The target is a bacterial type II toxin-antitoxin mRNA interferase toxin of the RelE/StbE family.

Target sequence: MKAYEIQLSTRAKKQLKKLNPQIRDNIIPEIQKLATERFPNQFKHLTKHITADYRLRIGDYRVLYDVYDEDKVVLILVVGHRRDVYR

Starting nanobody, numbered sequentially along the chain: EVQLVESGGGLVQPGGSLRLSCAASGVTSEYYLMGWFRQAPGKGREFVATHNLLFEGGRTNYADSVKGRFTISRDNAGNSVYLQMNSLRAEDTAVYYCLFSRSLTITPSSQYAYWGQGTQVTVSS

Here is the predicted structure of the unmutated complex.
């Protein structure tokens, strides 16, 4: 069983801290699940976006991330509401 | 440079208690995940407890084998983390390592966490 390290970019950490605490506490466990399942049912491969390779949907919120298989790292790049996340 | 110094280990009888301390220097607010792993002779490092500051009010998590007996806590002002170990058993005998990390998850061999050198806990009659 391979577990990946979940790292937060500086931007993603700031975005998480700015979220309503209830929403943040619901989002963090879903991000943590990426350590053992990089492509859960709520993911999408983002082929046209320059910000990130993948997206995880959590209700109205989105988590944009990259996967580095060689390093066994998932890098969380952006976290935010769906209307704000692609800017 | 980040340095972690564990203390509080020792020899204790079954049913006894110990309190481990981990004093960190050089850490910043970016190190929001802290915790304890342990390694018994001939075994790999196993998870014991974490405290995650990204959750509102902080969130603790424990291995099933220690729930109800061990309590992780921290000193907000001093960058110290503690492990209160009660009702100790022979199977708790191990070297205990503290860690501080900028990662949201940690593996037993994480290159993205700082680890202490360990403190020995021995539970024996």
């Amino acid at each position: 069983m391979k577990a990946y390290e979940i790292q937060l970019s500086t931007r993603a950490k700031k975005q998480l801290k700015k979220l309503n605490p209830q929403i943040r506490d619901n989002i963090i466990p879903e991000i943590q699940k990426l350590a053992t399942e990089r492509f859960p049912n709520q993911f999408k491969h983002l082929t046209k976006h320059i910000t990130a390779d993948y997206r995880l949907r959590i209700g109205d919120y989105r988590v944009l991330y990259d996967v580095y298989d060689e390093d066994k790292v998932v890098l969380i790049l952006v976290v935010g509401h769906r209307r704000d996340v692609y800017r | 440079e980040v340095q972690l110094v564990e203390s509080g280990g020792g020899l204790v009888q079954p049913g006894g208690s110990l309190r481990l301390s981990c004093a960190a220097s050089g850490v910043t607010s970016e190190y929001y995940l802290m915790g304890w792993f342990r390694q018994a002779p001939g075994k790999g490092r196993e998870f014991v407890a974490t405290h995650n500051l990204l959750f509102e009010g902080g969130r603790t998590n424990y291995a099933d084998s220690v729930k109800g007996r061990f309590t992780i806590s921290r000193d907000n002002a001093g960058n110290s983390v503690y492990l209160q170990m009660n009702s100790l058993r022979a199977e708790d005998t191990a070297v205990y390592y503290c860690l501080f990390s900028r990662s949201l998850t940690i593996t037993p061999s994480s290159q993205y966490a700082y680890w202490g050198q360990g403190t020995q806990v021995t539970v024996s009659s």

All structures and binding effects described here are computed predictions, not experimental measurements.

## Variant 1

Problem. The binder gets serine in place of Glu56 (CDR2) and valine in place of Ile106 (CDR3). The starting design has no reliable pose, so their earlier contacts are unknown. What is the predicted binding outcome?

Solution. An improvement, and this becomes the working design. Ser56 hydrogen-bonds to the target's Asp25 through both side chain and backbone, while Val106 only grazes the target's Glu5. Removing a negative charge beside Asp25 may help, though neither substitution is tested alone.

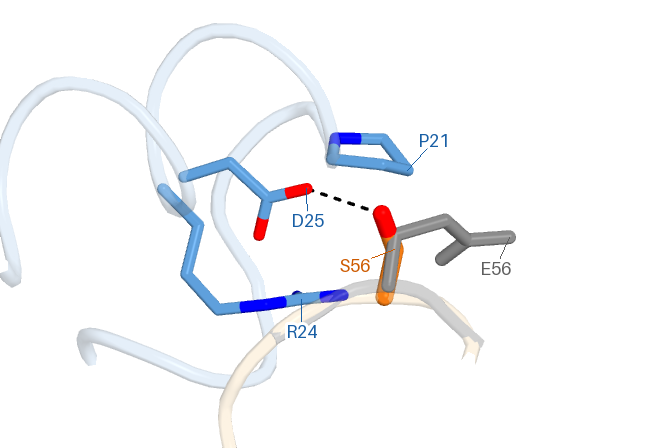
Serine in place of Glu56 near target Pro21, Arg24 and Asp25, with the old side chain gray, the new one orange and target residues blue. Here and below, any dashes link polar atoms that lie close in one sampled model; some don't hold up in repeat predictions, and the text doesn't count them.

## Variant 2

Problem. The binder's Ser29, in CDR1, lightly brushes the target's Lys13 and Lys17. With alanine in its place, would modelled binding be weaker or stronger?

Solution. Weaker, most likely, and the model no longer settles on a pose. Such faint contacts do not explain the loss; perhaps the hydroxyl helps shape the loop. Ser29 stays.

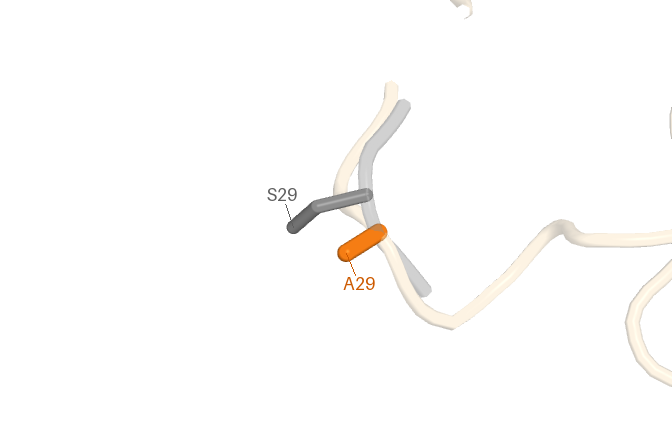
Alanine in place of Ser29, with no target residue close enough to draw.

## Variant 3

Problem. The binder's Phe55, in CDR2, rests against Asp25, Ile28 and Pro29 on a target helix. Determine whether lysine in its place retains, exceeds or falls short of the working design's predicted binding.

Solution. It falls far short, with no dependable pose. Lysine could in principle pair with Asp25, but a flexible, charged chain is probably a poor substitute for a ring covering nonpolar Ile28 and Pro29. Phe55 is kept.

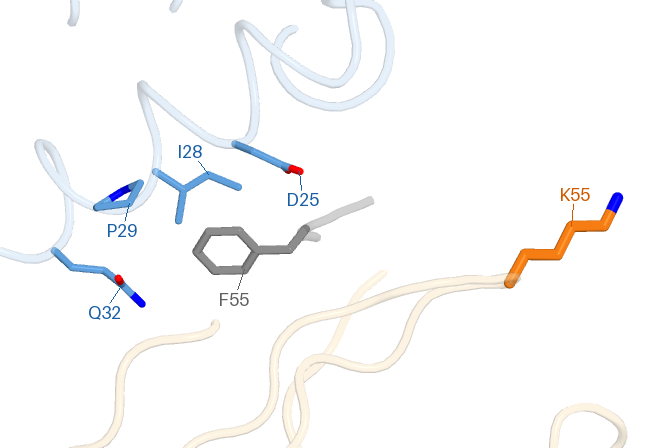
Lysine in place of Phe55, laid onto the earlier pose near target Asp25, Ile28 and Pro29.

## Variant 4

Problem. The binder's Ser110, in CDR3, hydrogen-bonds to Glu5 on a target strand. With lysine in its place, would predicted binding suffer?

Solution. Yes, it would, so Ser110 stays. Despite its opposite charge, Lys110 makes no lasting contact with the target. The binder's Ser109 picks up hydrogen bonds to Glu5, but its Thr105 loses packing against the target's Gln32. A short hydroxyl side chain seems to fit this spacing better.

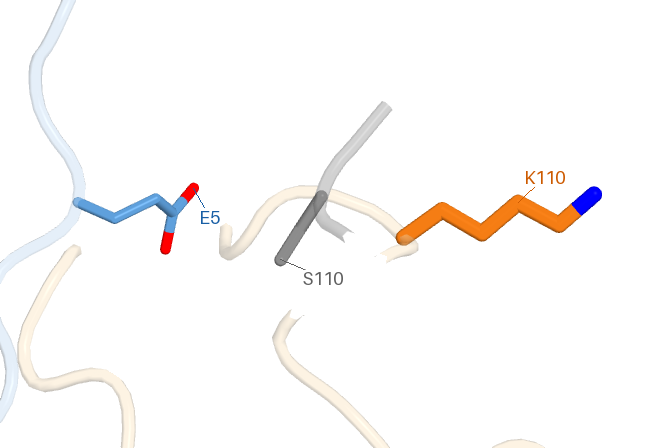
Lysine in place of Ser110, with target Glu5.

## Variant 5

Problem. The binder gets asparagine in place of Phe55 and tyrosine in place of Leu104. Phe55 covers the target's Asp25, Ile28 and Pro29. Leu104, in CDR3, packs against the target's Ile6, Ile28, Ile31 and Gln32, and its backbone hydrogen-bonds to Ile6 and Gln32. How does predicted binding shift, if at all?

Solution. It shifts sharply downward, no pose is trustworthy, and both substitutions are dropped. Asparagine probably gives up nonpolar coverage, while tyrosine may crowd the space between the target's strand and helix. Either could be responsible.

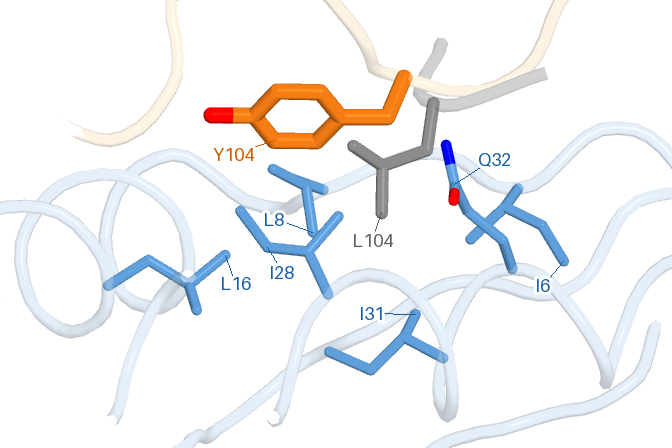
Tyrosine in place of Leu104, laid onto the earlier pose near target Ile6, Ile28, Ile31 and Gln32.

## Variant 6

Problem. The binder's CDR3 gets asparagine in place of Tyr112, which lies against the target's Glu5, Gln7 and Val73, and glycine in place of Ala113, which has no regular contact. Does this help or harm predicted binding?

Solution. It helps, and this becomes the working design. Asn112 packs only against Gln7 and Gly113 makes no steady contact, but the binder's Thr105 gains a backbone-to-backbone hydrogen bond with the target's Ile6. Together, the smaller residues may let CDR3 settle along the strand.

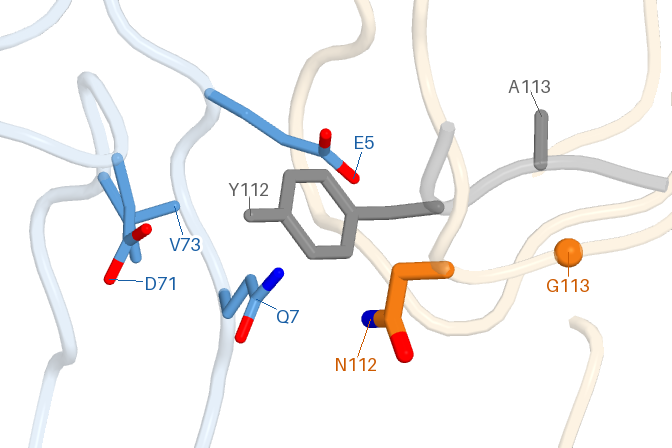
Asparagine in place of Tyr112 and glycine in place of Ala113, near target Glu5, Gln7 and Val73.

## Variant 7

Problem. The binder gets histidine in place of Leu54, whose backbone hydrogen-bonds to the target's Arg24, and glycine in place of Ser56, which hydrogen-bonds to Arg24 and Asp25. What is the predicted binding outcome?

Solution. A large reduction, with no convincing pose. Glycine removes the hydroxyl and may loosen CDR2, while histidine may fit poorly where leucine sat. The effects cannot be separated, and neither substitution is kept.

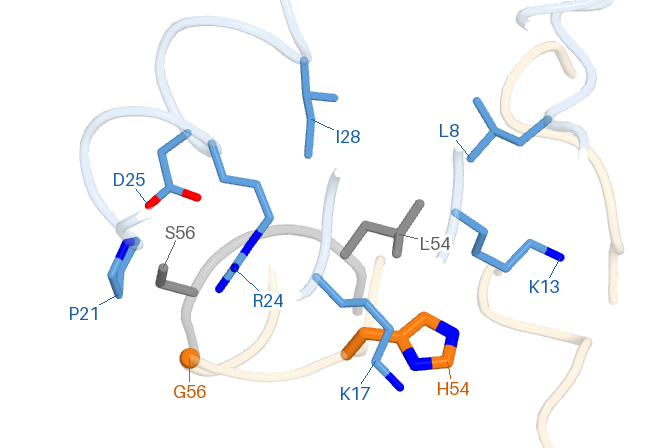
Histidine in place of Leu54 and glycine in place of Ser56, laid onto the earlier pose near target Lys17, Arg24 and Asp25.

## Variant 8

Problem. The binder gets threonine in place of Ser103, which touches and hydrogen-bonds to the target's Glu5, and glutamate in place of Leu104, whose contacts now include the target's Leu8. Would modelled binding be weaker or stronger?

Solution. Much weaker, most likely, and the pose becomes uncertain. Burying a charge among leucine and isoleucine side chains is costly, so glutamate is the likelier culprit, although threonine is not cleared. The working design stands.

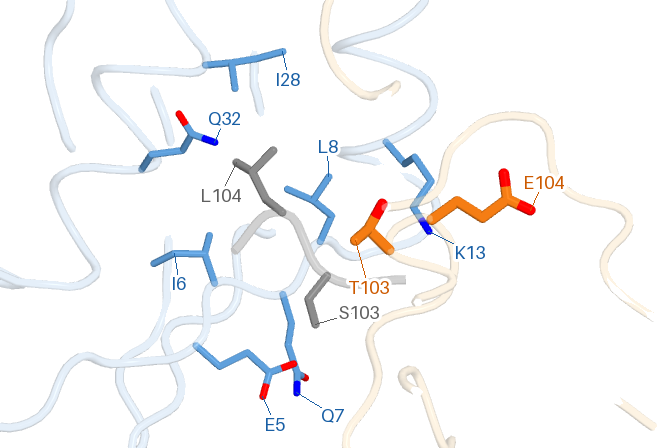
Threonine in place of Ser103 and glutamate in place of Leu104, laid onto the earlier pose near target Glu5, Ile6, Leu8 and Ile28.

## Variant 9

Problem. The binder gets arginine in place of Tyr32, a CDR1 residue lying against the target's Lys13, and tyrosine in place of Ser103, a partner of the target's Glu5. Determine whether predicted binding retains, exceeds or falls short of its current level.

Solution. It falls far short, without a credible pose, and both are discarded. Arginine may be repelled by Lys13, and tyrosine may be too bulky beside the strand.

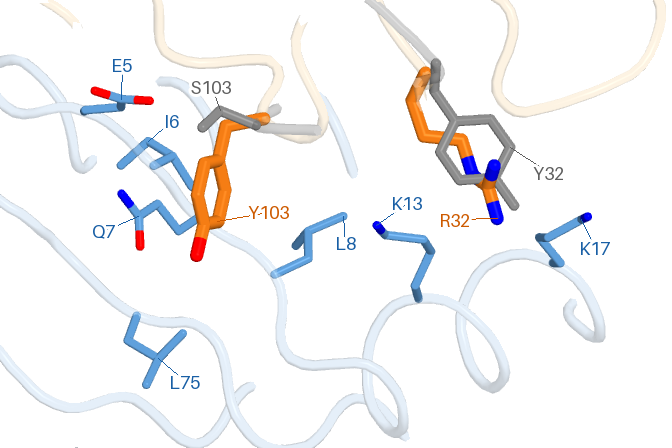
Arginine in place of Tyr32 and tyrosine in place of Ser103, laid onto the earlier pose near target Glu5, Gln7 and Lys13.

## Variant 10

Problem. The binder's Ser56 hydrogen-bonds to the target's Arg24 and Asp25, reaching Asp25 through its backbone as well. With threonine in its place, would predicted binding suffer?

Solution. No, it would hold about steady. Thr56 makes the same hydrogen bonds, suggesting that the hydroxyl matters and an extra methyl group is tolerated. The working design keeps serine.

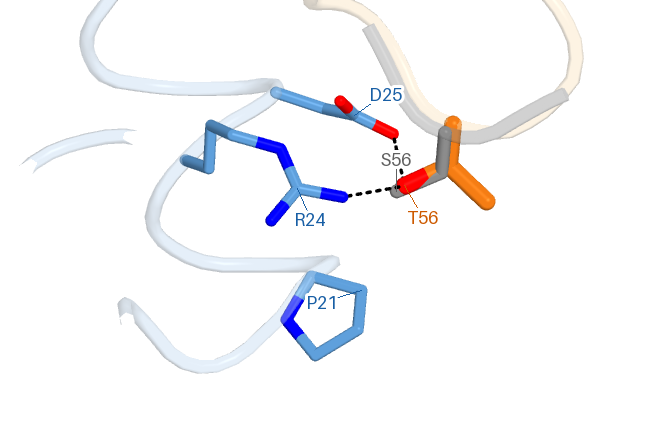
Threonine in place of Ser56, near target Pro21, Arg24 and Asp25.

## Variant 11

Problem. The binder gets proline in place of Ser56, partner to the target's Arg24 and Asp25, and valine in place of Leu104, which nestles among the target's Ile6, Leu8, Ile28 and Ile31. How does predicted binding shift, if at all?

Solution. It shifts far downward, and no pose emerges clearly. Proline has neither a hydroxyl nor a backbone NH to donate, and valine may be too short to fill leucine's space. Neither is carried forward.

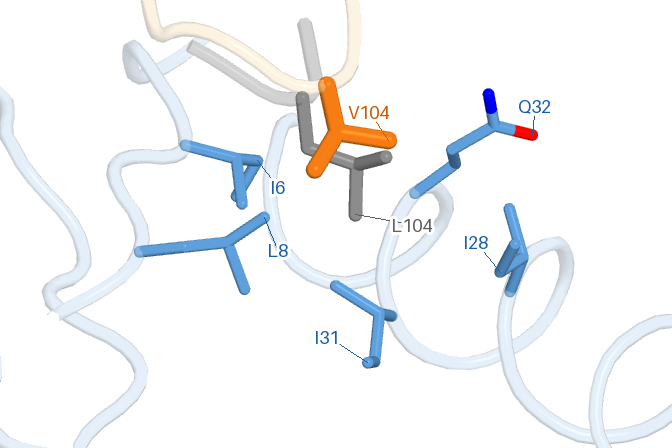
Valine in place of Leu104, near target Ile6, Leu8, Ile28 and Ile31.

## Variant 12

Problem. The binder gets arginine in place of Glu30, which skims the target's Lys13, and valine in place of Thr105. Thr105 packs against the target's Ile6 and Gln32 and hydrogen-bonds to the Ile6 backbone through both backbone and side chain. Does this help or harm predicted binding?

Solution. It harms it greatly, leaving no reliable pose, so both are dropped. Valine has threonine's shape without the hydroxyl, and arginine brings positive charge toward Lys13. Either might account for the loss.

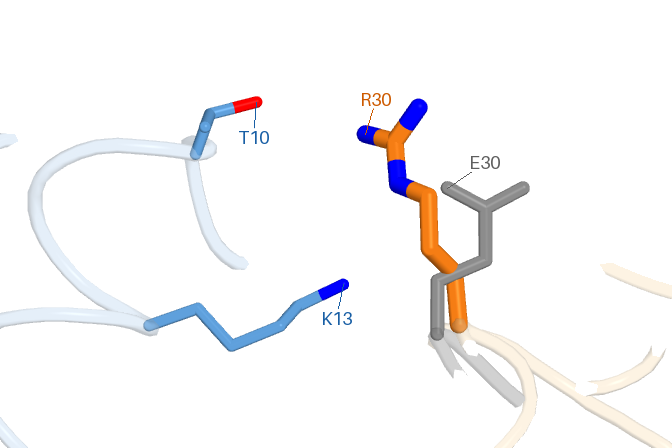
Arginine in place of Glu30, laid onto the earlier pose near target Thr10 and Lys13.

## Variant 13

Problem. The binder's Tyr32 lies against Lys13 on a target helix. What is the predicted binding outcome of asparagine in its place?

Solution. An improvement, and Asn32 joins the working design. It only brushes the target's Lys13 and Lys17, so added contact does not explain the gain. A small, neutral, polar side chain may sit more comfortably beside these lysines than a ring.

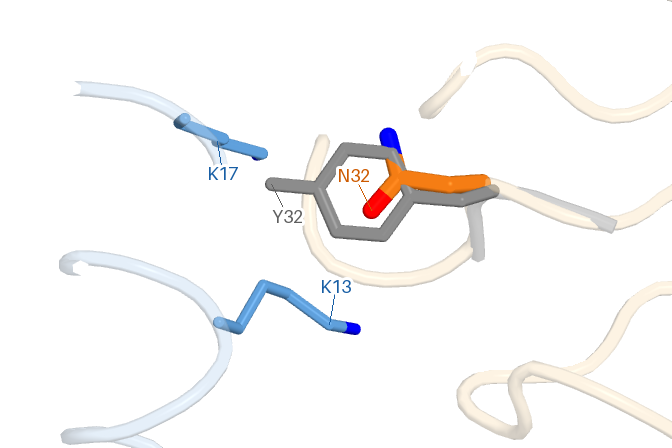
Asparagine in place of Tyr32, near target Lys13 and Lys17.

## Variant 14

Problem. The binder gets lysine in place of Ser56, which hydrogen-bonds to the target's Arg24 and Asp25, and asparagine in place of Ser110, which hydrogen-bonds to Glu5. Would modelled binding be weaker or stronger?

Solution. Much weaker, most likely, and both serines stay. Lys56 packs against the target's Pro21 and keeps only the backbone bond to Asp25, while Asn110 scarcely reaches Glu5. The binder's Thr105 trades its backbone pairing with Ile6 for side-chain bonds to the backbones of target Tyr4 and Ile6. The lost serine bonds and this rearrangement may both contribute.

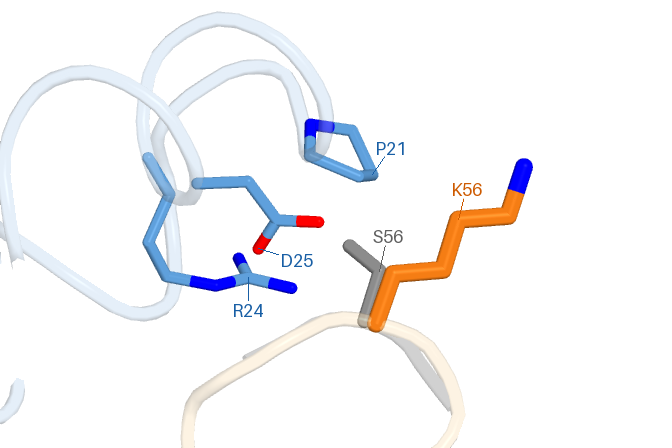
Lysine in place of Ser56, near target Pro21, Arg24 and Asp25.

## Variant 15

Problem. The binder gets glutamate in place of Asn32, which grazes the target's Lys13 and Lys17, and threonine in place of Asn112, which touches Gln7. Determine whether predicted binding retains, exceeds or falls short of its current level.

Solution. It falls short, so both asparagines stay. Glu32 packs against Lys13 and forms salt bridges with both lysines, and Thr112 hydrogen-bonds to the target's Glu5. However, the Gln7 packing disappears, as does the backbone bond from the binder's Leu104 to the target's Gln32. Exposed salt bridges often gain little because they compete with water, and may not offset these losses.

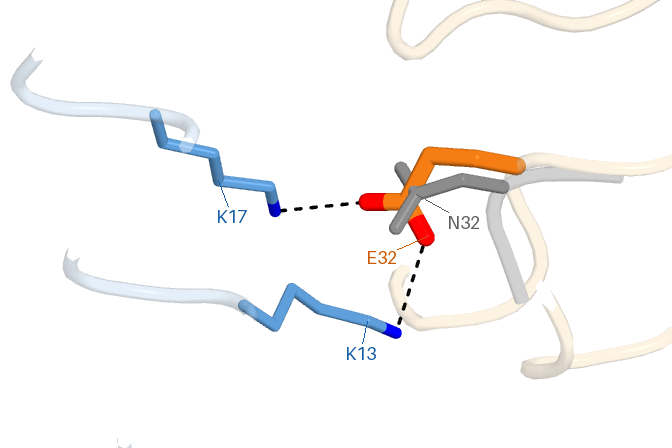
Glutamate in place of Asn32, near target Lys13 and Lys17.

## Variant 16

Problem. The binder gets leucine in place of Glu30, whose backbone now hydrogen-bonds to the target's Lys13, and phenylalanine in place of Leu104, which fills the nonpolar patch around the target's Ile6 and Ile28. Would predicted binding suffer?

Solution. Yes, severely, and the pose is no longer dependable. Phenylalanine is nonpolar but may be the wrong shape for the patch, while leucine removes a negative charge near Lys13. Neither is kept.

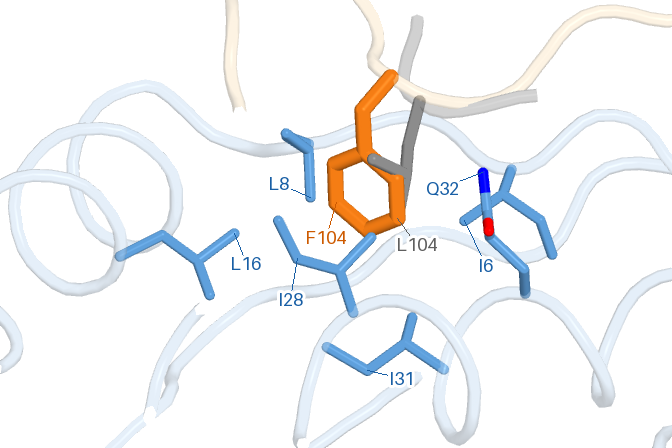
Phenylalanine in place of Leu104, laid onto the earlier pose near target Ile6, Leu8, Ile28 and Ile31.

## Variant 17

Problem. The binder gets tyrosine in place of Leu54, which now leans on the target's Lys17 and keeps its backbone bond to Arg24, and arginine in place of Ser110, a partner of the target's Glu5. How does predicted binding shift, if at all?

Solution. It shifts steeply downward, with no clear pose, and the working design stands. Arginine may be too long at 110, as lysine seems to be, and tyrosine may also crowd position 54.

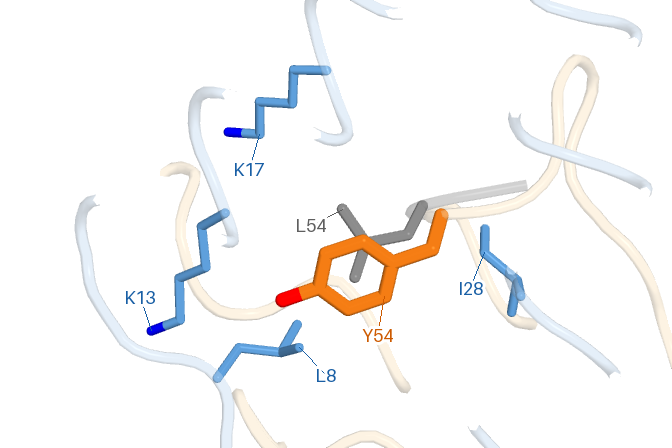
Tyrosine in place of Leu54, near target Leu8, Lys13, Lys17 and Ile28.

## Variant 18

Problem. The binder's Arg102, in CDR3, hydrogen-bonds to the target's Lys13 through its backbone. Does serine in its place help or harm predicted binding?

Solution. It helps, and Ser102 enters the working design. The backbone bond persists, so the listed contacts alone do not explain the gain. Serine plausibly relieves charge repulsion or crowding beside Lys13.

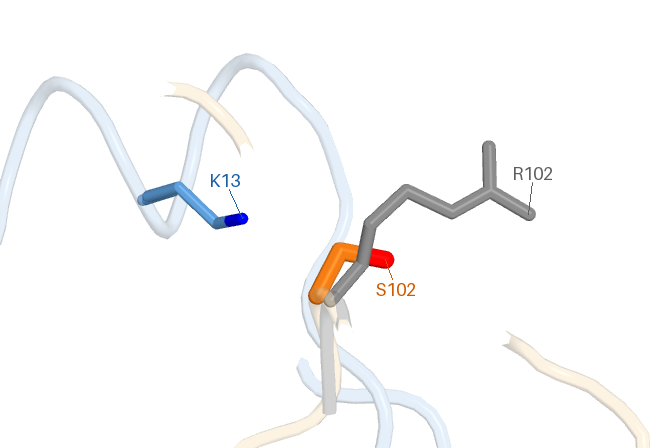
Serine in place of Arg102, with target Lys13.

## Variant 19

Problem. The binder gets glutamate in place of Ser56, which hydrogen-bonds to the target's Asp25, and tyrosine in place of Asn112, which touches Gln7. Both are the starting residues. What is the predicted binding outcome?

Solution. A large reduction, so neither is kept. Glu56 packs against the target's Pro21 and forms a salt bridge with Arg24, but holds Asp25 only through its backbone. Tyr112 regains Glu5 and Val73, and the binder's Val106 and Thr107 pack against target Glu5 and Ala3, respectively. Yet Ser102 loses its bond to Lys13. Repulsion from Asp25 or a displaced CDR3 may outweigh the added contacts.

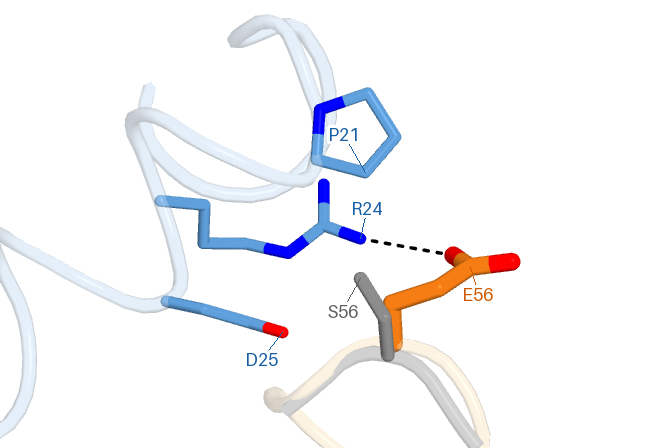
Glutamate in place of Ser56, near target Pro21, Arg24 and Asp25.

## What the target wants

The best design overall is variant 18: EVQLVESGGGLVQPGGSLRLSCAASGVTSEYNLMGWFRQAPGKGREFVATHNLLFSGGRTNYADSVKGRFTISRDNAGNSVYLQMNSLRAEDTAVYYCLFSSSLTVTPSSQNGYWGQGTQVTVSS

It differs from the start by Asn32, Ser56, Ser102, Val106, Asn112 and Gly113. Its predicted binding is far better, though the modelled interface carries only moderate confidence.

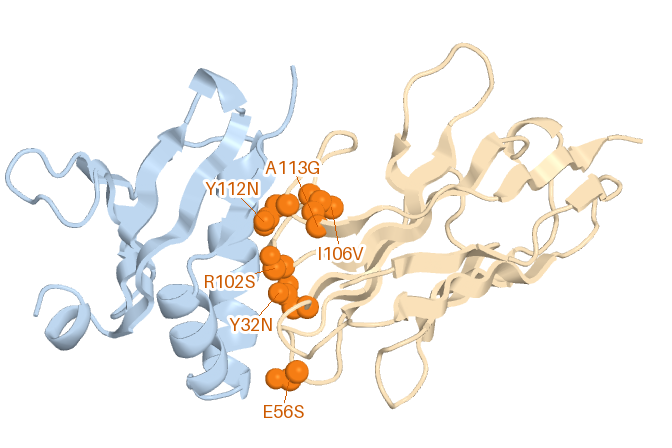
The whole final complex, with the target pale blue, the binder pale orange and side chains that differ from the start as orange spheres.

The predictions favor a CDR3 that runs along the target's strand, with Leu104 and Thr105 pairing backbone to backbone with Ile6. Leucine at 104 fills the patch formed by the target's Ile6, Leu8, Ile28, Ile31 and Gln32. Every replacement fares much worse, though always alongside another substitution. The binder's Ser103 and Ser110 offer short hydroxyl side chains to Glu5, Thr107 packs against that same residue, and Asn112 touches Gln7.

In CDR2, the predictions favor phenylalanine at 55 over the target's Ile28 and Pro29, serine or threonine at 56 beside Asp25, and keeping Leu54 against Lys17 and Arg24. Around the target's Lys13, they favor small, neutral, polar residues at binder positions 32 and 102. Asn32 hydrogen-bonds to that lysine in the final model, as do the backbones of Glu30 and Ser102. Ser29 is also best retained.

The predictions argue against positive charge near the target's Lys13, charged residues on its nonpolar surfaces, and long side chains in place of the binder's hydrogen-bonding serines. Extra salt bridges or packing do not by themselves improve predicted binding, and the variants with new salt bridges both lose a backbone hydrogen bond elsewhere.